# Mutating a minibinder against a DUF5025 protein

The target is a DUF5025 domain-containing protein from Bacteroidota.

Target sequence: MNKLKLIIVLSIAILFSSCSEDKDTEPIIQTGNGFNYKGSFYSVDKAFIKDFNIIDNESSKIAIVLSNVNPSRTTPKWGGVNYFYFAFEGTNVIEGTITPVPEYSIRENADFENFSILAGNTILRHNDPRVSNIAISSSVNIKSISIDEIDLDFEFTRPDGEIITGSYKGTYE

Starting binder, 75 residues: MSEEEREREEARAFLRALAERWRERDPRVARLLEEIAEVVEKTPQKIKEDLEFADEFTGEISLEFLRKIAEKLRQ

Every structure and binding outcome here comes from computation rather than experiment.

## Helix 3 and the target's aromatic patch

Step 1 makes the binder mutation F53L. The predicted result is a large regression from the parent, the best design so far. In helix 3, F53 lies against target F48, K50, F52 and V65, whereas the leucine variant has no reliable docked position. Leucine is also hydrophobic, so the size and flat face of the ring probably matter.

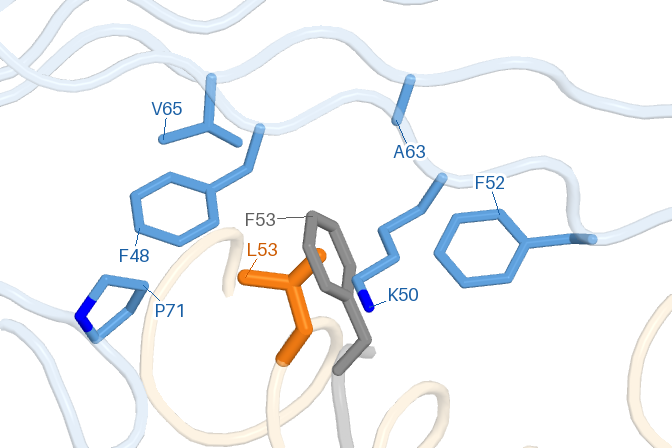
F53L near target F48, K50, F52 and V65, with the old side chain gray, the new one orange and target residues blue. Only one of the repeated predictions is pictured each time, with dashes for its possible hydrogen bonds; the text counts only contacts that most of the models share.

Step 2 pairs R21M with F53E, and the complex is predicted to be far looser. Its arrangement becomes uncertain. Methionine cannot reproduce the hydrogen bonds from R21, in helix 1, to target S116 and the backbone of N114 and F115, while glutamate replaces an interface ring with a charge. Either could be responsible.

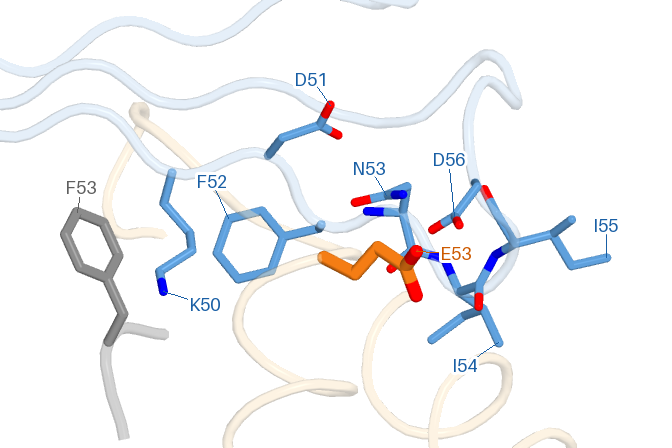
F53E laid onto the parent's pose, near target K50, D51, F52 and N53.

With A54S and F57R in step 3, the complex is expected to form much less readily. In the parent, A54 touches target F52, and F57 rests against target F48 and P71. Both mutations put polar groups at nonpolar contacts, but with no dependable model of the complex their effects cannot be separated.

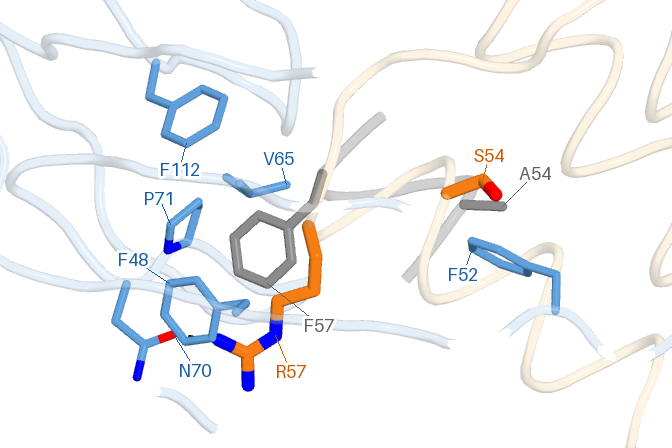
F57R and A54S near target F48, F52, V65 and P71.

Under E56N and F57E in step 4, predicted binding is severely impaired, and the binder's placement is again unclear. Asparagine cannot keep the salt bridge from E56 to target R73, and glutamate may be a poor neighbor for target F48.

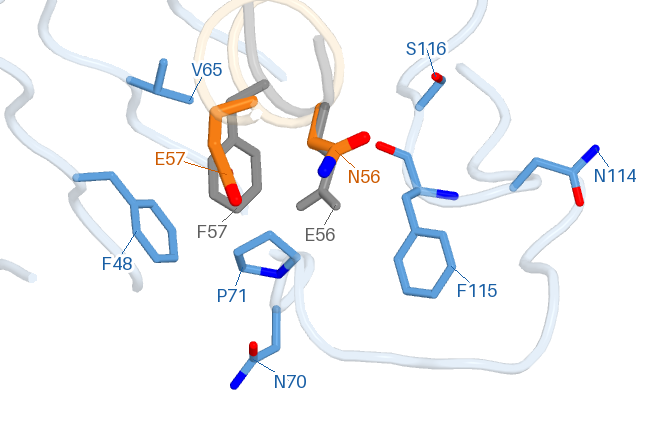
F57E and E56N near target F48, P71 and F115.

Following D50N and F57K in step 5, the binder is predicted to bind more strongly, and this variant becomes the parent. Position 50 stays against target F52 but trades a salt bridge with target K50 for hydrogen bonds to the backbone of target F52 and N53. K57 keeps the contact with target F48 and hydrogen-bonds to target N70 and the P71 backbone. Lysine plausibly suits this spot because its hydrocarbon stem can pack while its tip reaches polar groups. Neither mutation can be credited alone, but position 57 evidently need not be aromatic.

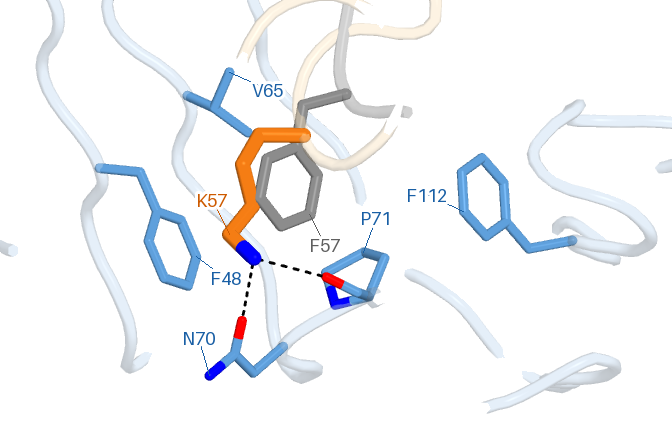
F57K near target F48, N70 and P71.

## The flanking loops and target R73

Once T43Y is introduced in step 6, the modelled interaction strengthens, and the mutation is carried forward. T43, in the loop before helix 3, only grazes target I54, whereas the tyrosine packs against it. The larger ring probably covers hydrophobic surface that threonine leaves exposed. Binder K72 also gains contact with target I55.

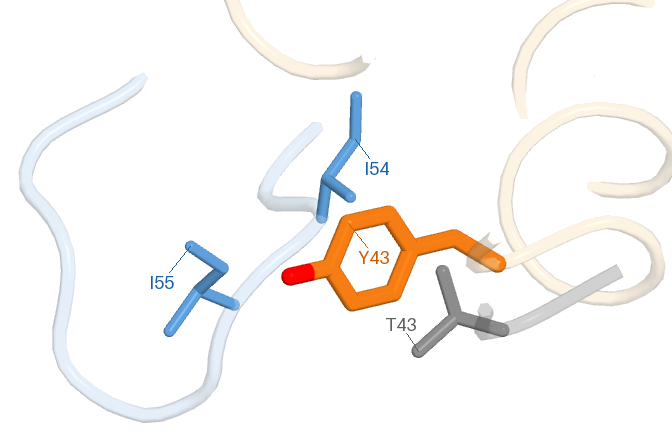
T43Y near target I54 and I55.

Step 7, E56K, is a predicted regression from the parent. E56 lies against target S72 and R73, forming a salt bridge with the arginine and a hydrogen bond to its backbone. Lysine gives these up and rests on target F115 instead, possibly because the positive charge of R73 repels it.

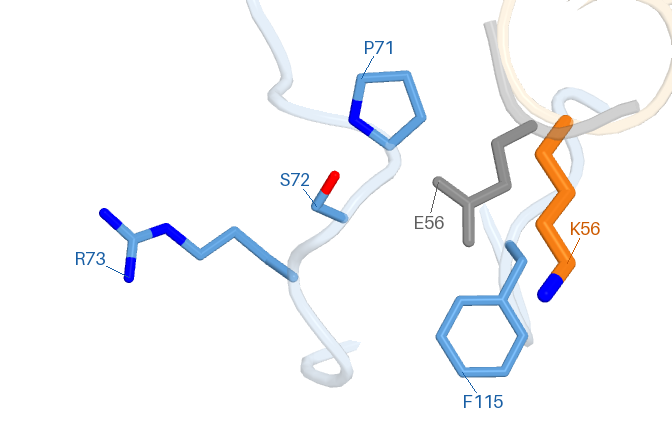
E56K near target S72, R73 and F115.

The complex bearing I47Y and D55R, in step 8, is likely far looser than the parent's. Both sites are in helix 3, where I47 brushes target I54 and D55 contacts target F115. The larger side chains may crowd the interface, although the variant's placement is too uncertain to show this.

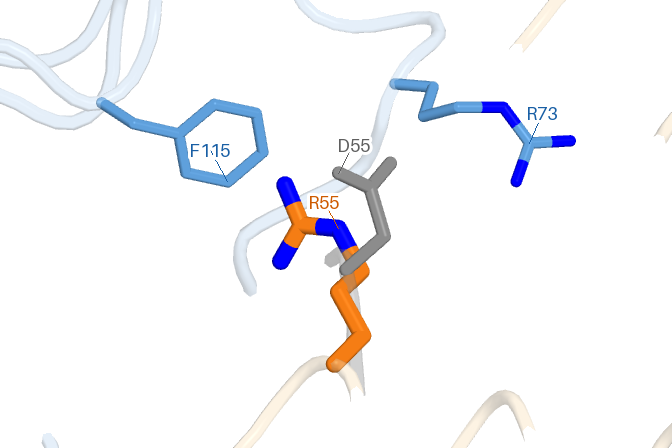
D55R laid onto the parent's pose, near target R73 and F115.

If the binder undergoes G59L, as in step 9, its complex is predicted to form much less readily. G59, in the loop after helix 3, has only glancing contact with target F115, and leucine has equally little with target Y83. These contacts do not explain the loss. The loop may need a backbone conformation that glycine adopts more easily.

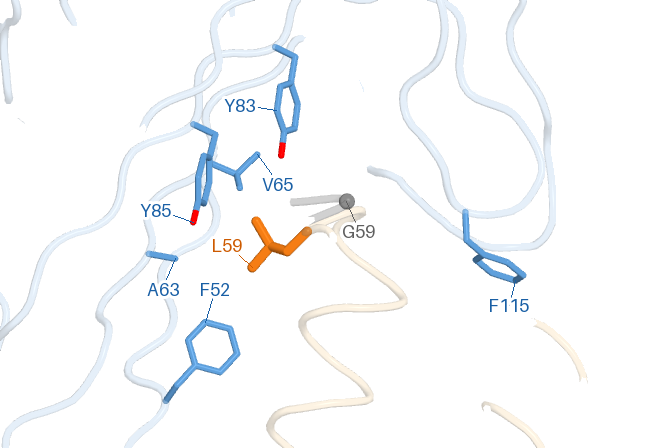
G59L near target Y83 and F115.

## Helix 4

In step 10, predicted binding under F65W and K68H is greatly impaired. Tryptophan keeps the packing of F65 against target F52 and adds a hydrogen bond to that residue's backbone. Histidine, however, loses the salt bridge from K68 to target E89 and finds no lasting partner. Either that loss or the bulk of tryptophan could outweigh the new bond.

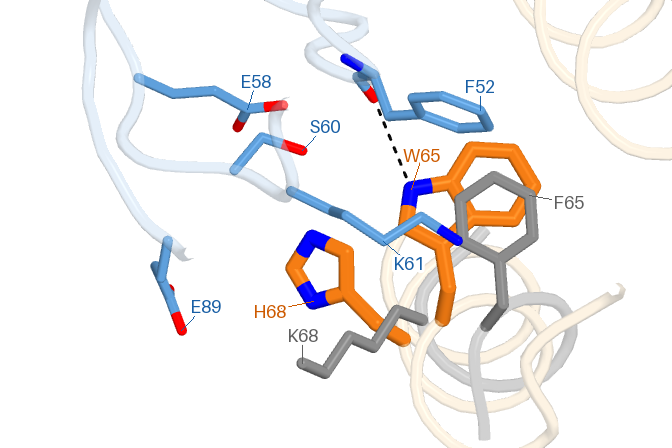
F65W and K68H near target F52, K61 and E89.

Following I47T and F65M in step 11, the binder is expected to bind more weakly. Position 47 remains at the fringe of target I54, while M65 only skims target F52 and K61. Binder I69 and K72 also lose contact with target I54 and I55, respectively. Loss of the ring is a plausible cause, though I47T may contribute.

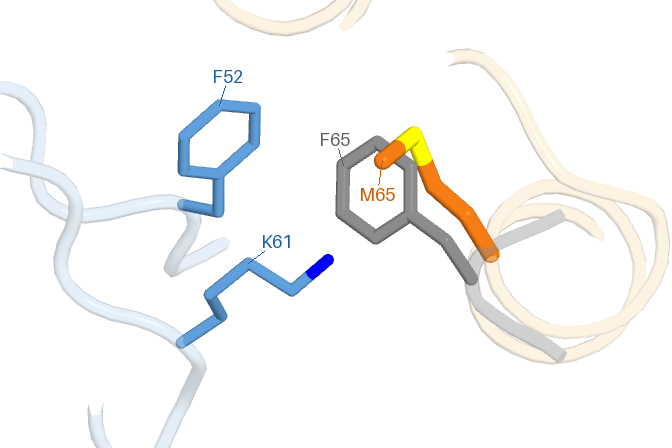
F65M near target F52 and K61.

## Along helix 3

Once E56M is introduced in step 12, the predicted interaction persists essentially unaltered, so the parent is retained. Methionine forfeits the salt bridge and hydrogen bond to target R73 but lies along target S72, R73 and F115. Packing apparently compensates. Together with step 7, this suggests that position 56 tolerates losing its charge better than reversing it.

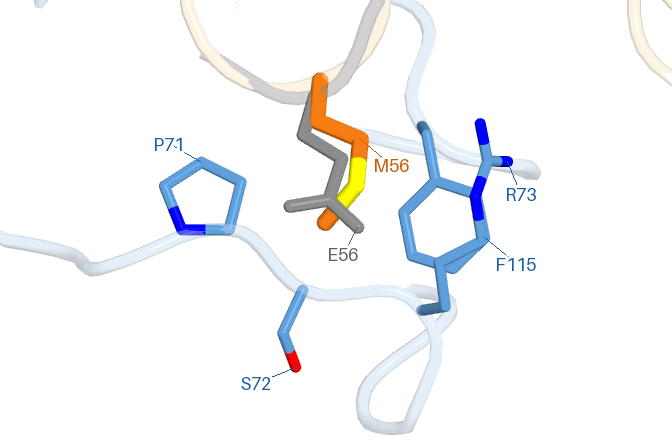
E56M near target S72, R73 and F115.

Step 13 combines N50Y with E56M and gives a large predicted regression. Y50 packs against target F52 and K61 but lacks the asparagine's hydrogen bonds to the target backbone, and M56 rests only on target R73. Binder A54 also loses contact with target F52. Since E56M alone makes little difference, N50Y is the likely cause, suggesting that a compact polar group fits here better than a ring.

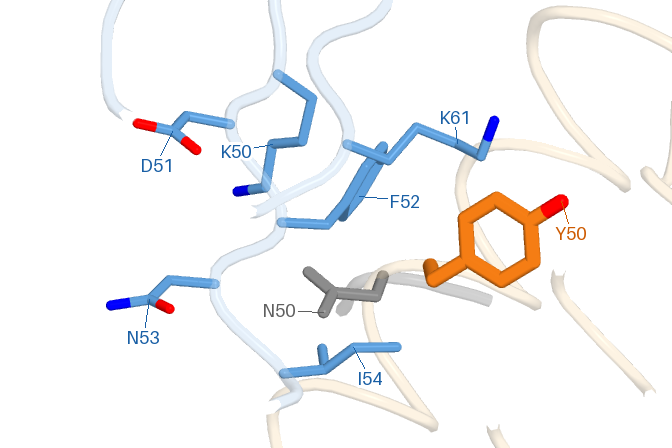
N50Y near target F52, N53 and K61.

With Y43F and K46V in step 14, the complex is likely far looser, and no convincing arrangement emerges. Y43 covers target I54, and K46 lies across target N53 and I54, close to the like charge of target K50. Valine removes that possible repulsion, but it is short and poorly suited to helices. The missing tyrosine hydroxyl could also matter.

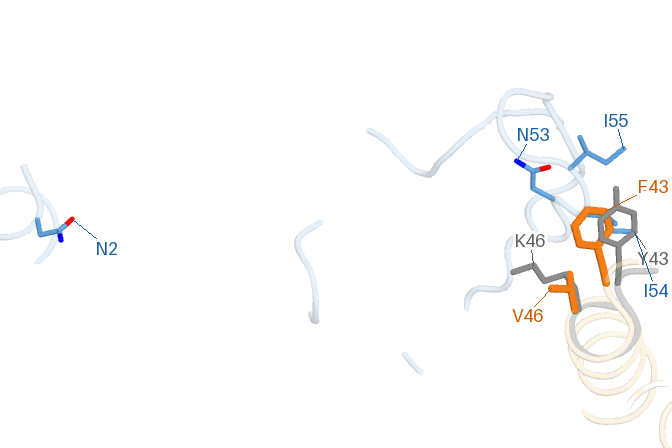
K46V and Y43F near target N53, I54 and I55.

If the binder takes F14L and E56P, in step 15, the complex is expected to form far less readily. The model cannot place this variant with confidence. F14, in helix 1, has little contact with nearby target R73 but may support the binder's fold. Proline removes the glutamate's bonds to that arginine and probably distorts helix 3.

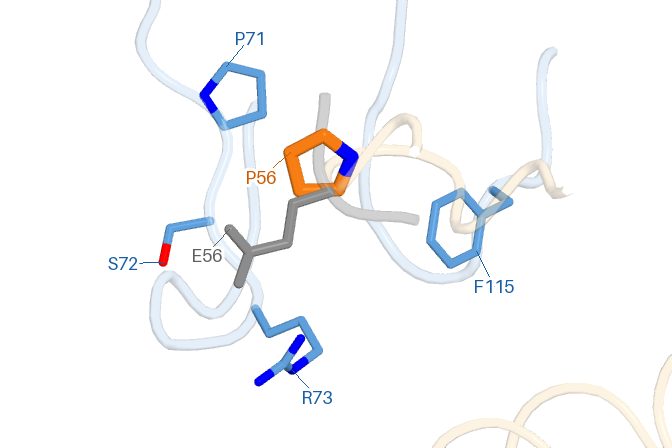
E56P laid onto the parent's pose, near target S72, R73 and F115.

## Around target F52 and K50

Under T58I and F65Y in step 16, predicted binding is improved, and the variant becomes the parent. At the end of helix 3, T58 contacts target Y85 and makes a backbone hydrogen bond to target Y83. Isoleucine loses that bond but packs against both Y85 and F52 of the target. Y65 keeps a ring on target F52 and hydrogen-bonds to its backbone, as tryptophan does, but with less bulk. Elsewhere, binder E49 gains a salt bridge with target K50. The gain may come from either mutation or both.

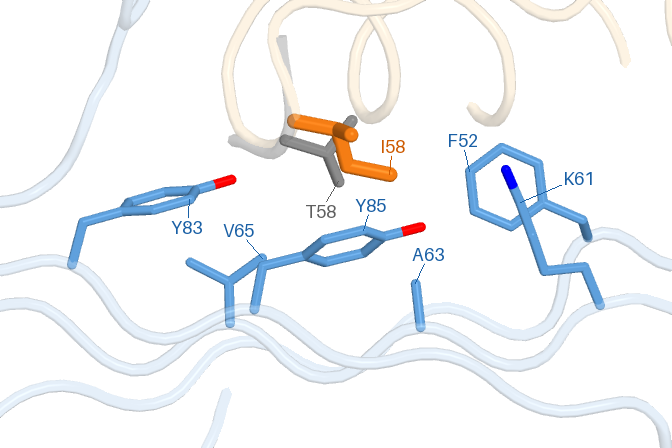
T58I near target F52, Y83 and Y85.

Following E49F and F53H in step 17, the binder is predicted to bind far more weakly, with no trustworthy docked structure. Phenylalanine cannot form the salt bridge to target K50. Histidine is smaller and more polar than F53, which fits against target F48, I49, K50, F52 and V65. Both changes could be costly.

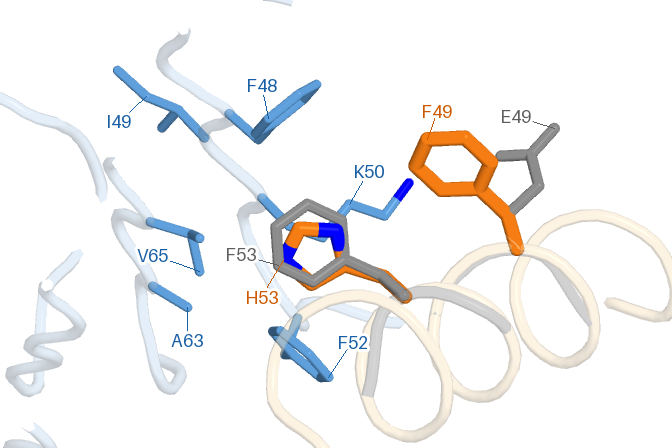
F53H and E49F laid onto the parent's pose, near target F48, K50, F52 and V65.

## What the target asks of a binder

The best design is that of step 16, carrying T43Y, D50N, F57K, T58I and F65Y. It is predicted to bind far better than the start, with a confidently modelled interface.

Final sequence: MSEEEREREEARAFLRALAERWRERDPRVARLLEEIAEVVEKYPQKIKENLEFADEKIGEISLEYLRKIAEKLRQ

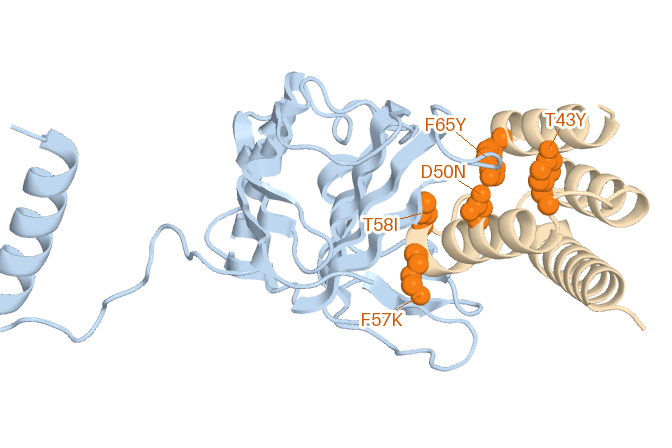
The final complex, with the target pale blue, the binder pale orange and side chains that differ from the start as orange spheres.

The predictions favor hydrophobic coverage of the target patch around F48, F52, V65 and Y85. Binder F53 is central, supported by A54, I58 and Y65, while Y43 extends the coverage to target I54. Around this core, they favor side chains that both pack and hydrogen-bond: N50 and Y65 at the backbone of target F52, and K57 at target F48, N70 and P71. Binder position 56 accepts glutamate or methionine.

The best design also keeps binder R21 and R25 at target S116 and binder K46 at target N53. Binder E49, E60 and K72 form salt bridges with target K50, R125 and E58, respectively. None of these is tested alone.

The clearest changes to avoid are leucine at binder position 53 or 59, lysine at 56 beside target R73, and tyrosine in place of N50. The other unfavorable mutations come in pairs and remain individually unresolved.